The target is an MBL fold metallo-hydrolase from Chloroflexota.

Target sequence: MKLELYPNVHLVEKVRGCNCYLVARPELSVIDTGISGQAKVILNYISTLGLDPLDLRRIFLTHHDIDHIGSAAELQKLTGAEVCMHPADADCVVGKAKRRPFWKNWLSSLATALKKLQTPEINCLVHDGETIGAIQVIHTPGHSAGSISLQYGSVLFVGDLVRGGSSLREAFFLADEDRTQVQASIRRICELDIEVICPGHGRVVFNASGKLRELVACWA

Starting minibinder sequence: DDDDDESLEDRLDRRQSVYARAEEKMKNRFDSLYNFFSKKLEKILASMKSDEEKEKLQKEFDSFFQGRYFLGKLLLIFFPDEELKKIFLDN

A model of the two together, with the target as the first chain:
């Protein structure tokens, strides 16, 4: 049975690397792609919904980490979908900038050398405040400089801004580029009216109203 | 036989892959170890006089845990599920 988190919103089952989400309408979109080798898993899930995988319009990448971008190039090649990313992280993916912390560069270099990471063409640069298909882009830097959150109705896809679990938690700050900026980004969005938070790792958080504010309150 | 009152969270938990369970265990263990030793580090730092030495020790402490986290990510990305199960889920 397919797991629908919210009308038109699905968690794609069996993707390795990160949580991969699907928004079915108005334009068929996925949010993050796991590690390398997950494209077939994602396309098969689309088919199980009774949808045509070739109708995939957009691939949103929340940030540049290889466990999120890993199948984007293959998905793009198979479907023609546009790959959307914030310019600051797109620069890292295309080699114009270095990932931080530095071990992420070592990880991406090793994956590329072993032919387990292919670079997608980033052909849809997105910025804070833009709406694409019914998905609003919010720039939420800190985990990486180009980290974004995506809002679809009352659903917020936050990438690695926070971790899911029995409660929301800060991400591993030693994996963050700038922890202070992560906290600033969470403060900025904590007033949003959100029913479901969809993190890149850990459990989806239902009944999420006020839970970002509760997290911020713990910093006091 | 119609006991379908399982919470949405429980349904999601039953669908976790080996990778997802291994990742969760790795991150939770990392958090526990980091927090435990950070409290011990706070006591050491409180006894030190030099802000420069305090900063250096904090950076060395964080660097050690950053390297451990990198190793965990390396294992998650490059090893197949049967190896991840041995490393993280089996005792």
């Amino acid at each position: 049975m397919k797991l629908e988190l919210y009308p038109n919103v699905h968690l794609v089952e069996k993707v390795r690397g990160c949580n991969c989400y699907l928004v079915a309408r108005p334009e068929l979109s996925v949010i993050d792609t796991g590690i390398s080798g997950q494209a077939k898993v994602i396309l098969n899930y689309i088919s199980t919904l009774g949808l045509d995988p070739l109708d995939l319009r957009r691939i949103f990448l929340t940030h540049h980490d290889i466990d999120h971008i890993g199948s984007a190039a293959e998905l793009q090649k198979l479907t023609g979908a546009e790959v959307c990313m914030h310019p600051a992280d797109a620069d890292c993916v295309v080699g114009k900038a270095k990932r931080r912390p530095f071990w992420k560069n070592w990880l991406s270099s090793l994956a590329t050398a072993l032919k387990k990471l292919q670079t997608p063409e980033i052909n849809c640069l997105v910025h804070d405040g833009e709406t694409i298909g019914a998905i609003q882009v919010i720039h939420t830097p800190g985990h990486s400089a180009g980290s974004i959150s995506l809002q679809y109705g009352s659903v917020l896809f936050v990438g690695d801004l926070v971790r899911g679990g029995s409660s929301l938690r800060e991400a591993f700050f030693l994996a963050d580029e700038d922890r202070t900026q992560v906290q600033a980004s969470i403060r900025r969005i904590c007033e949003l009216d959100i029913e479901v938070i969809c993190p890149g790792h850990g459990r989806v958080v239902f009944n999420a109203s006020g839970k970002l504010r509760e997290l911020v309150a713990c910093w006091a | 036989d119609d006991d379908d009152d399982e919470s949405l969270e429980d349904r999601l938990d039953r669908r976790q892959s080996v990778y997802a369970r291994a990742e969760e265990k790795m991150k939770n263990r990392f958090d526990s170890l980091y927090n435990f030793f950070s409290k011990k580090l706070e006591k050491i730092l409180a006894s030190m006089k030099s802000d420069e030495e305090k900063e250096k020790l904090q950076k060395e402490f964080d660097s050690f845990f950053q390297g451990r986290y990198f190793l965990g990510k390396l294992l998650l990305i490059f090893f197949p599920d049967e190896e991840l199960k041995k490393i993280f889920l089996d005792n």

All structures and binding changes described here are computed predictions, not laboratory measurements.

## Round 1: R11K/F70I

Compared with the starting design, R11K/F70I produces far looser predicted binding. Originally, binder R11 in helix 1 rests against target L3, and binder F70 in helix 3 meets the hydrophobic target residues W103, W106 and L107. The variant cannot be placed reliably on the target, and neither mutation can be blamed individually. The starting sequence remains the working design.

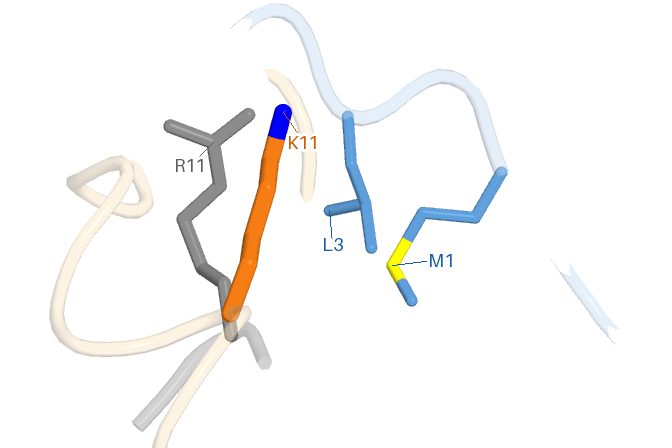
Binder R11K beside target M1 and L3, with the old side chain gray, the new one orange and target residues blue. In every panel, a dashed line is a polar contact in that particular model; some don't hold up in repeat predictions, and the text doesn't count them.

## Round 2: L12I

Computationally, the binder carrying L12I binds much less favorably than the working design. Binder L12 in helix 1 lies against target L3, V204 and F206, whereas the variant has no dependable binding geometry. Isoleucine is similarly hydrophobic but branches closer to the backbone, which suggests that shape matters here. L12 is retained.

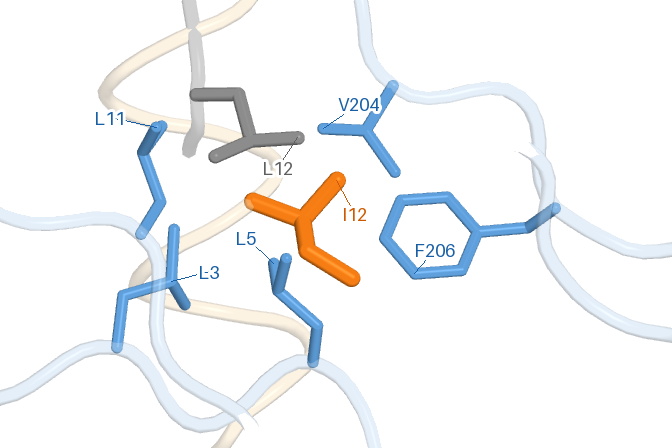
Binder L12I, overlaid on the earlier pose, among target L3, L5, L11, V204 and F206.

## Round 3: D62Y/K73L

By the model's reckoning, D62Y/K73L is a far weaker binder than the working design. In binder helix 3, D62 contacts target L174, while K73 forms a salt bridge with target D67 and touches target W103. Leucine cannot pair with an acid, a plausible cost, but the variant's placement is uncertain and D62Y may also contribute. Both mutations are discarded.

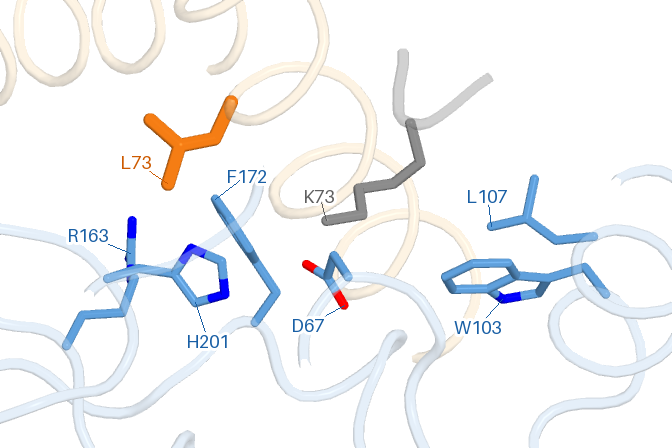
Binder K73L, overlaid on the earlier pose, with target residues including D67 and W103.

## Round 4: Q66I

The Q66I variant outperforms the working design in predicted binding. Binder Q66 in helix 3 contacts target W103 and hydrogen-bonds to the backbone of target L174. Isoleucine gives up that bond and sits against both residues, suggesting that this patch rewards nonpolar contact. Elsewhere, binder E24 gains a salt bridge with target R203, and binder Y34 reaches target F172. Q66I is carried forward.

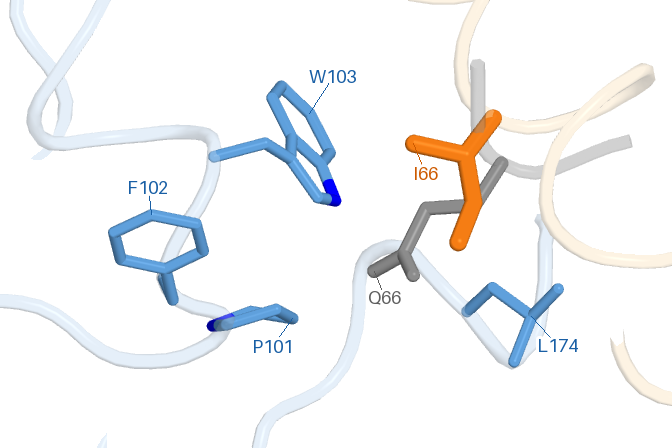
Binder Q66I with target P101, F102, W103 and L174.

## Round 5: I77W

The model suggests that I77W enhances recognition of the target relative to the working design. Binder I77 in helix 3 contacts target I66 and L107. Tryptophan keeps these partners and adds target I35 and D67, so its broad ring probably covers surface that isoleucine leaves open. Nearby, binder L74 gains target L110, while binder F78 trades target L110 and K116 for K115. I77W joins Q66I in the working design.

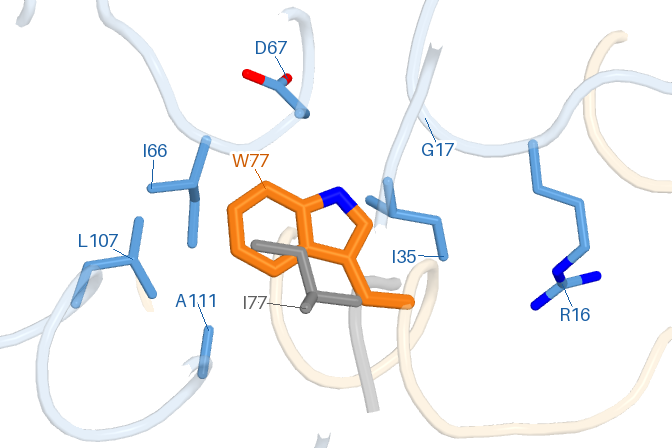
Binder I77W with target residues including I35, I66, D67 and L107.

## Round 6: D13K/Y19R

D13K/Y19R produces much looser modelled binding than the working design. Binder D13 in helix 1 forms a salt bridge with target R203; binder Y19 in helix 2 lies along target R16 and G17, hydrogen-bonding to the latter's backbone. Both mutations put positive charge near a target arginine, so repulsion is plausible, although no reliable complex emerges and their effects cannot be separated. Neither is kept.

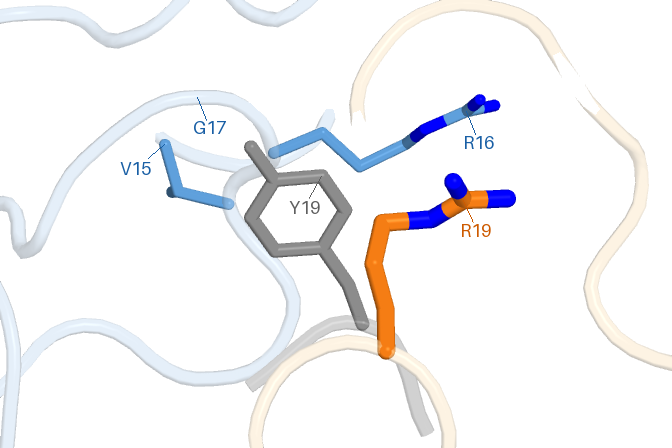
Binder Y19R with target V15, R16 and G17.

## Round 7: F79L

Computationally, the binder carrying F79L binds comparably to the working design. This binder loop residue hydrogen-bonds to target R16 through its backbone, as does its replacement, which probably explains the tolerance. The salt bridge from binder D31 to target R169 disappears without evident cost. F79 stays.

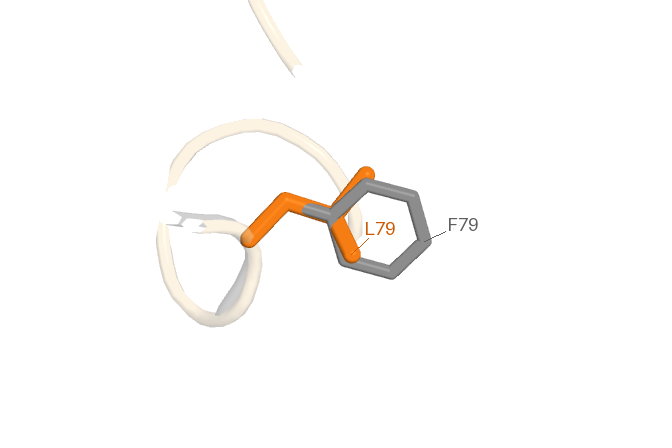
Binder F79L, with no target residue near enough to draw.

## Round 8: L74F

By the model's reckoning, L74F is a weaker binder than the working design. Binder L74 in helix 3 meets target L107 and L110, but phenylalanine holds no consistent contact. Binder Y69, F70 and F78 also lose target A175, W106 and K115, respectively, suggesting that the bulkier ring disturbs how the helix sits. L74 is retained.

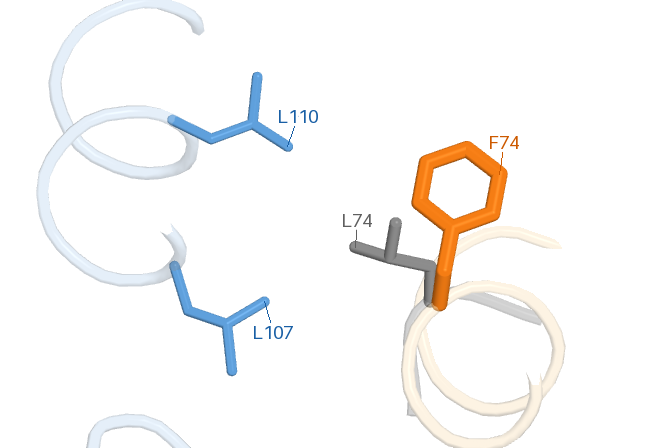
Binder L74F with target L107 and L110.

## Round 9: D13N/F79N

Predicted binding of D13N/F79N parallels that of the working design. Binder N13 still touches target R203 without the salt bridge, and binder N79 preserves the backbone hydrogen bond to target R16. Binder L12 gains target L11 and V204, while binder D31 and Y69 lose target R169 and A175, respectively. Neither original side chain appears essential, though compensation is possible. The working design is unchanged.

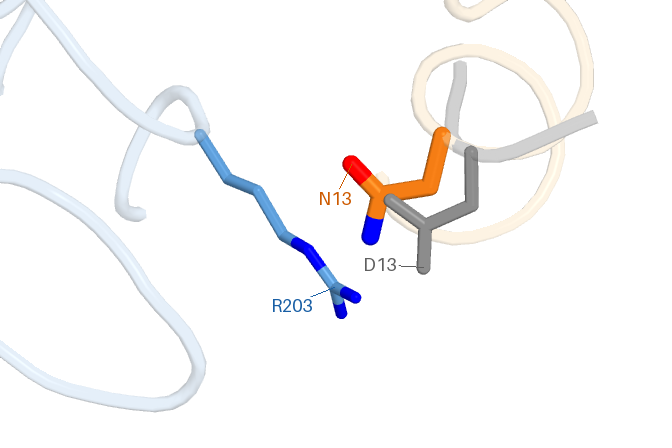
Binder D13N beside target R203.

## Round 10: F30L

The model suggests that F30L greatly hinders recognition relative to the working design. Binder F30 in helix 2 leans on target F172, whereas leucine finds no stable partner, implying a need for the ring's reach or flat face. Hydrogen bonds from binder Y19 to target G17 and binder K27 to target H201 also vanish, as does binder D31's salt bridge with target R169. F30 stays.

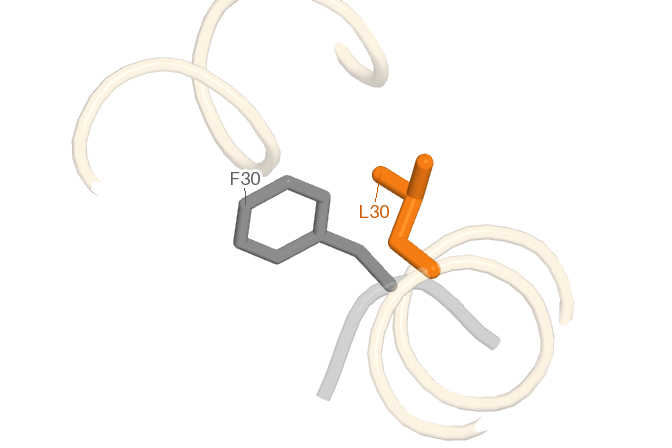
Binder F30L, with the old binder overlaid on the new pose and no target residue near enough to draw.

## Round 11: L12S

Compared with the working design, L12S produces far looser predicted binding. Binder L12 now nestles against target L3, L5 and F206; serine only grazes target L3, L5, L11 and V204. Binder L8 also loses target L3 and L5, and new contacts from binder S17 evidently do not compensate. Together with L12I, this suggests that the patch needs both leucine's nonpolar bulk and its shape. L12S is discarded.

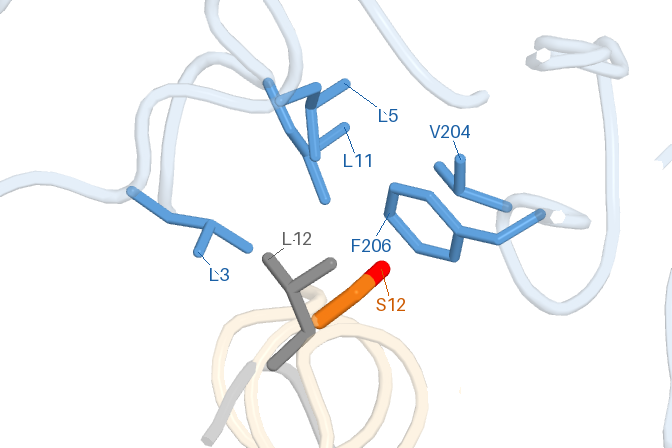
Binder L12S among target L3, L5, L11, V204 and F206.

## Round 12: K27Y/F70I

Computationally, the binder carrying K27Y/F70I binds more favorably than the working design. Binder K27 in helix 2 hydrogen-bonds to target H201 but sits beside the like-charged target R163. Tyrosine lies against both, plausibly relieving repulsion. At binder position 70, isoleucine contacts target W103 in place of W106, L107 and L110, and binder I66 gains target F172.

Neither mutation is tested alone, so credit cannot be assigned. F70I also appears in the much weaker prediction of round 1, indicating that the accompanying mutation or the background matters. Both mutations are carried forward.

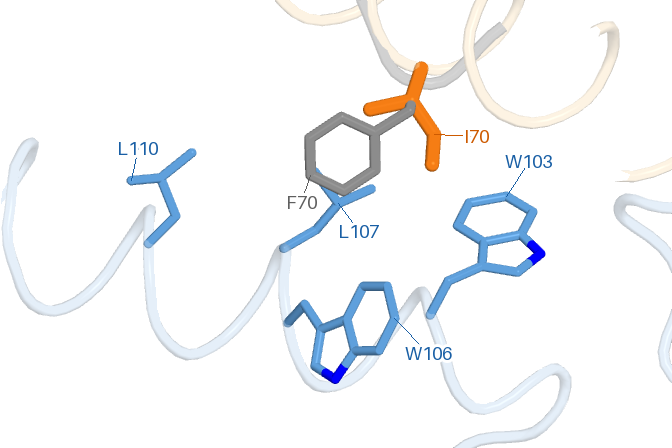
Binder F70I with target W103, W106, L107 and L110.

## Round 13: L8I

By the model's reckoning, L8I is about as good a binder as the working design. Isoleucine keeps this helix 1 position's contacts with target L3, L5 and F206 and adds target E4. Binder position 8 thus seems less sensitive to branching than position 12, despite facing the same patch. L8 is retained.

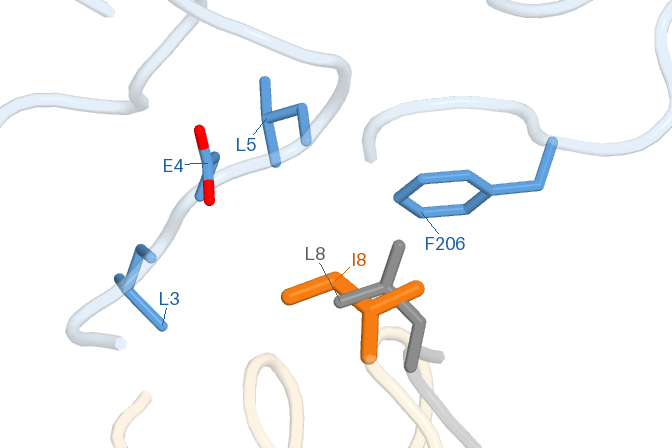
Binder L8I with target L3, E4, L5 and F206.

## Round 14: I70M

Modelled binding of I70M roughly matches that of the working design. Binder I70 contacts only target W103, while the longer methionine also reaches target W106 and L107. The added contacts do not explain the unchanged outcome. I70 stays.

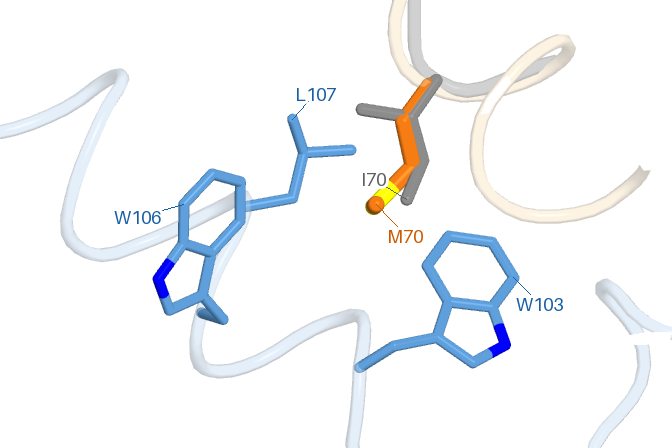
Binder I70M with target W103, W106 and L107.

## Round 15: E23N

The model suggests that E23N hinders recognition relative to the working design. Binder E23 in helix 2 rests against target H201 and hydrogen-bonds to it. The shorter, neutral asparagine merely brushes that histidine, so reach, charge or both probably matter. E23 is retained.

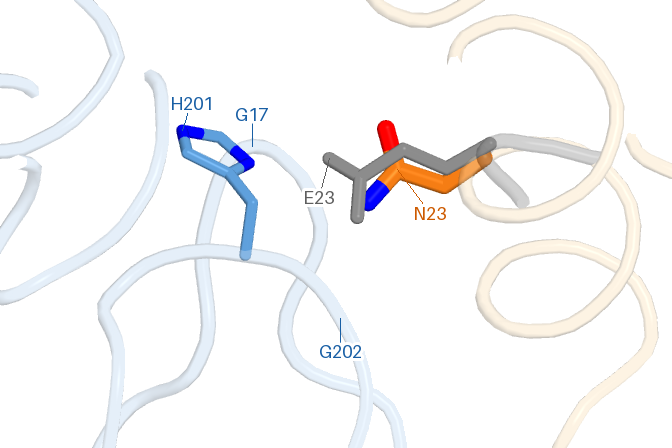
Binder E23N with target G17, H201 and G202.

## Round 16: D13G

D13G produces predicted binding about equivalent to that of the working design. Glycine removes binder D13's salt bridge with target R203, leaving only marginal contact. As in round 9, the bridge appears dispensable, perhaps because binder E24 also pairs with that arginine. D13G is not adopted.

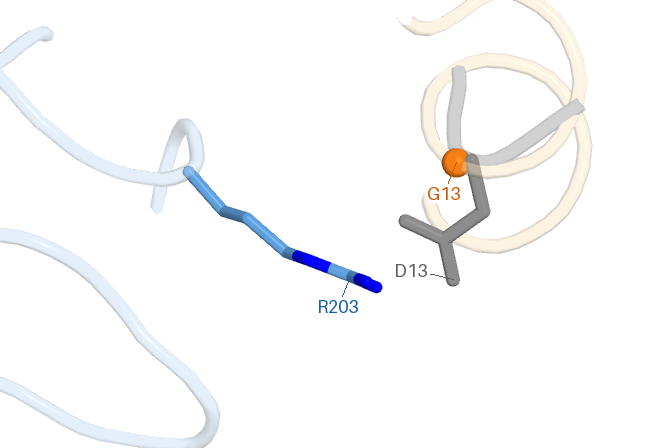
Binder D13G beside target R203.

## Final design

The best design overall comes from round 12 and carries K27Y/Q66I/F70I/I77W. It is predicted to bind far better than the starting design, with a confidently modelled interface.

Final sequence: DDDDDESLEDRLDRRQSVYARAEEKMYNRFDSLYNFFSKKLEKILASMKSDEEKEKLQKEFDSFFIGRYILGKLLLWFFPDEELKKIFLDN

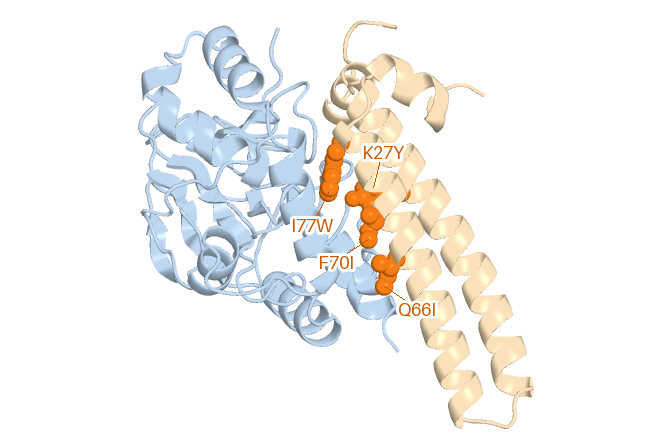
The final complex, with the target pale blue, the binder pale orange and side chains that differ from the start as orange spheres.

## What the target favors

The predictions favor well-fitted nonpolar side chains: leucine at binder position 12 against target L3, L5 and F206; phenylalanine at 30 against target F172; isoleucine at 66 against target W103 and L174; and tryptophan at 77 against target I35, I66 and D67. Binder Y27 and I70 are favored as a pair.

Among polar contacts, they favor glutamate at binder position 23, within hydrogen-bonding reach of target H201. Binder Y19, beside target R16 and G17, and binder K73, paired with target D67, also seem worth preserving, though the evidence comes only from double mutations. Binder positions 8, 13, 70 and 79 tolerate some variation.

The predictions argue against shrinking binder L12, E23 or F30, moving the branch point of L12, or enlarging L74 to phenylalanine. More tentatively, they disfavor placing positive charge beside target R16, R163 or R203.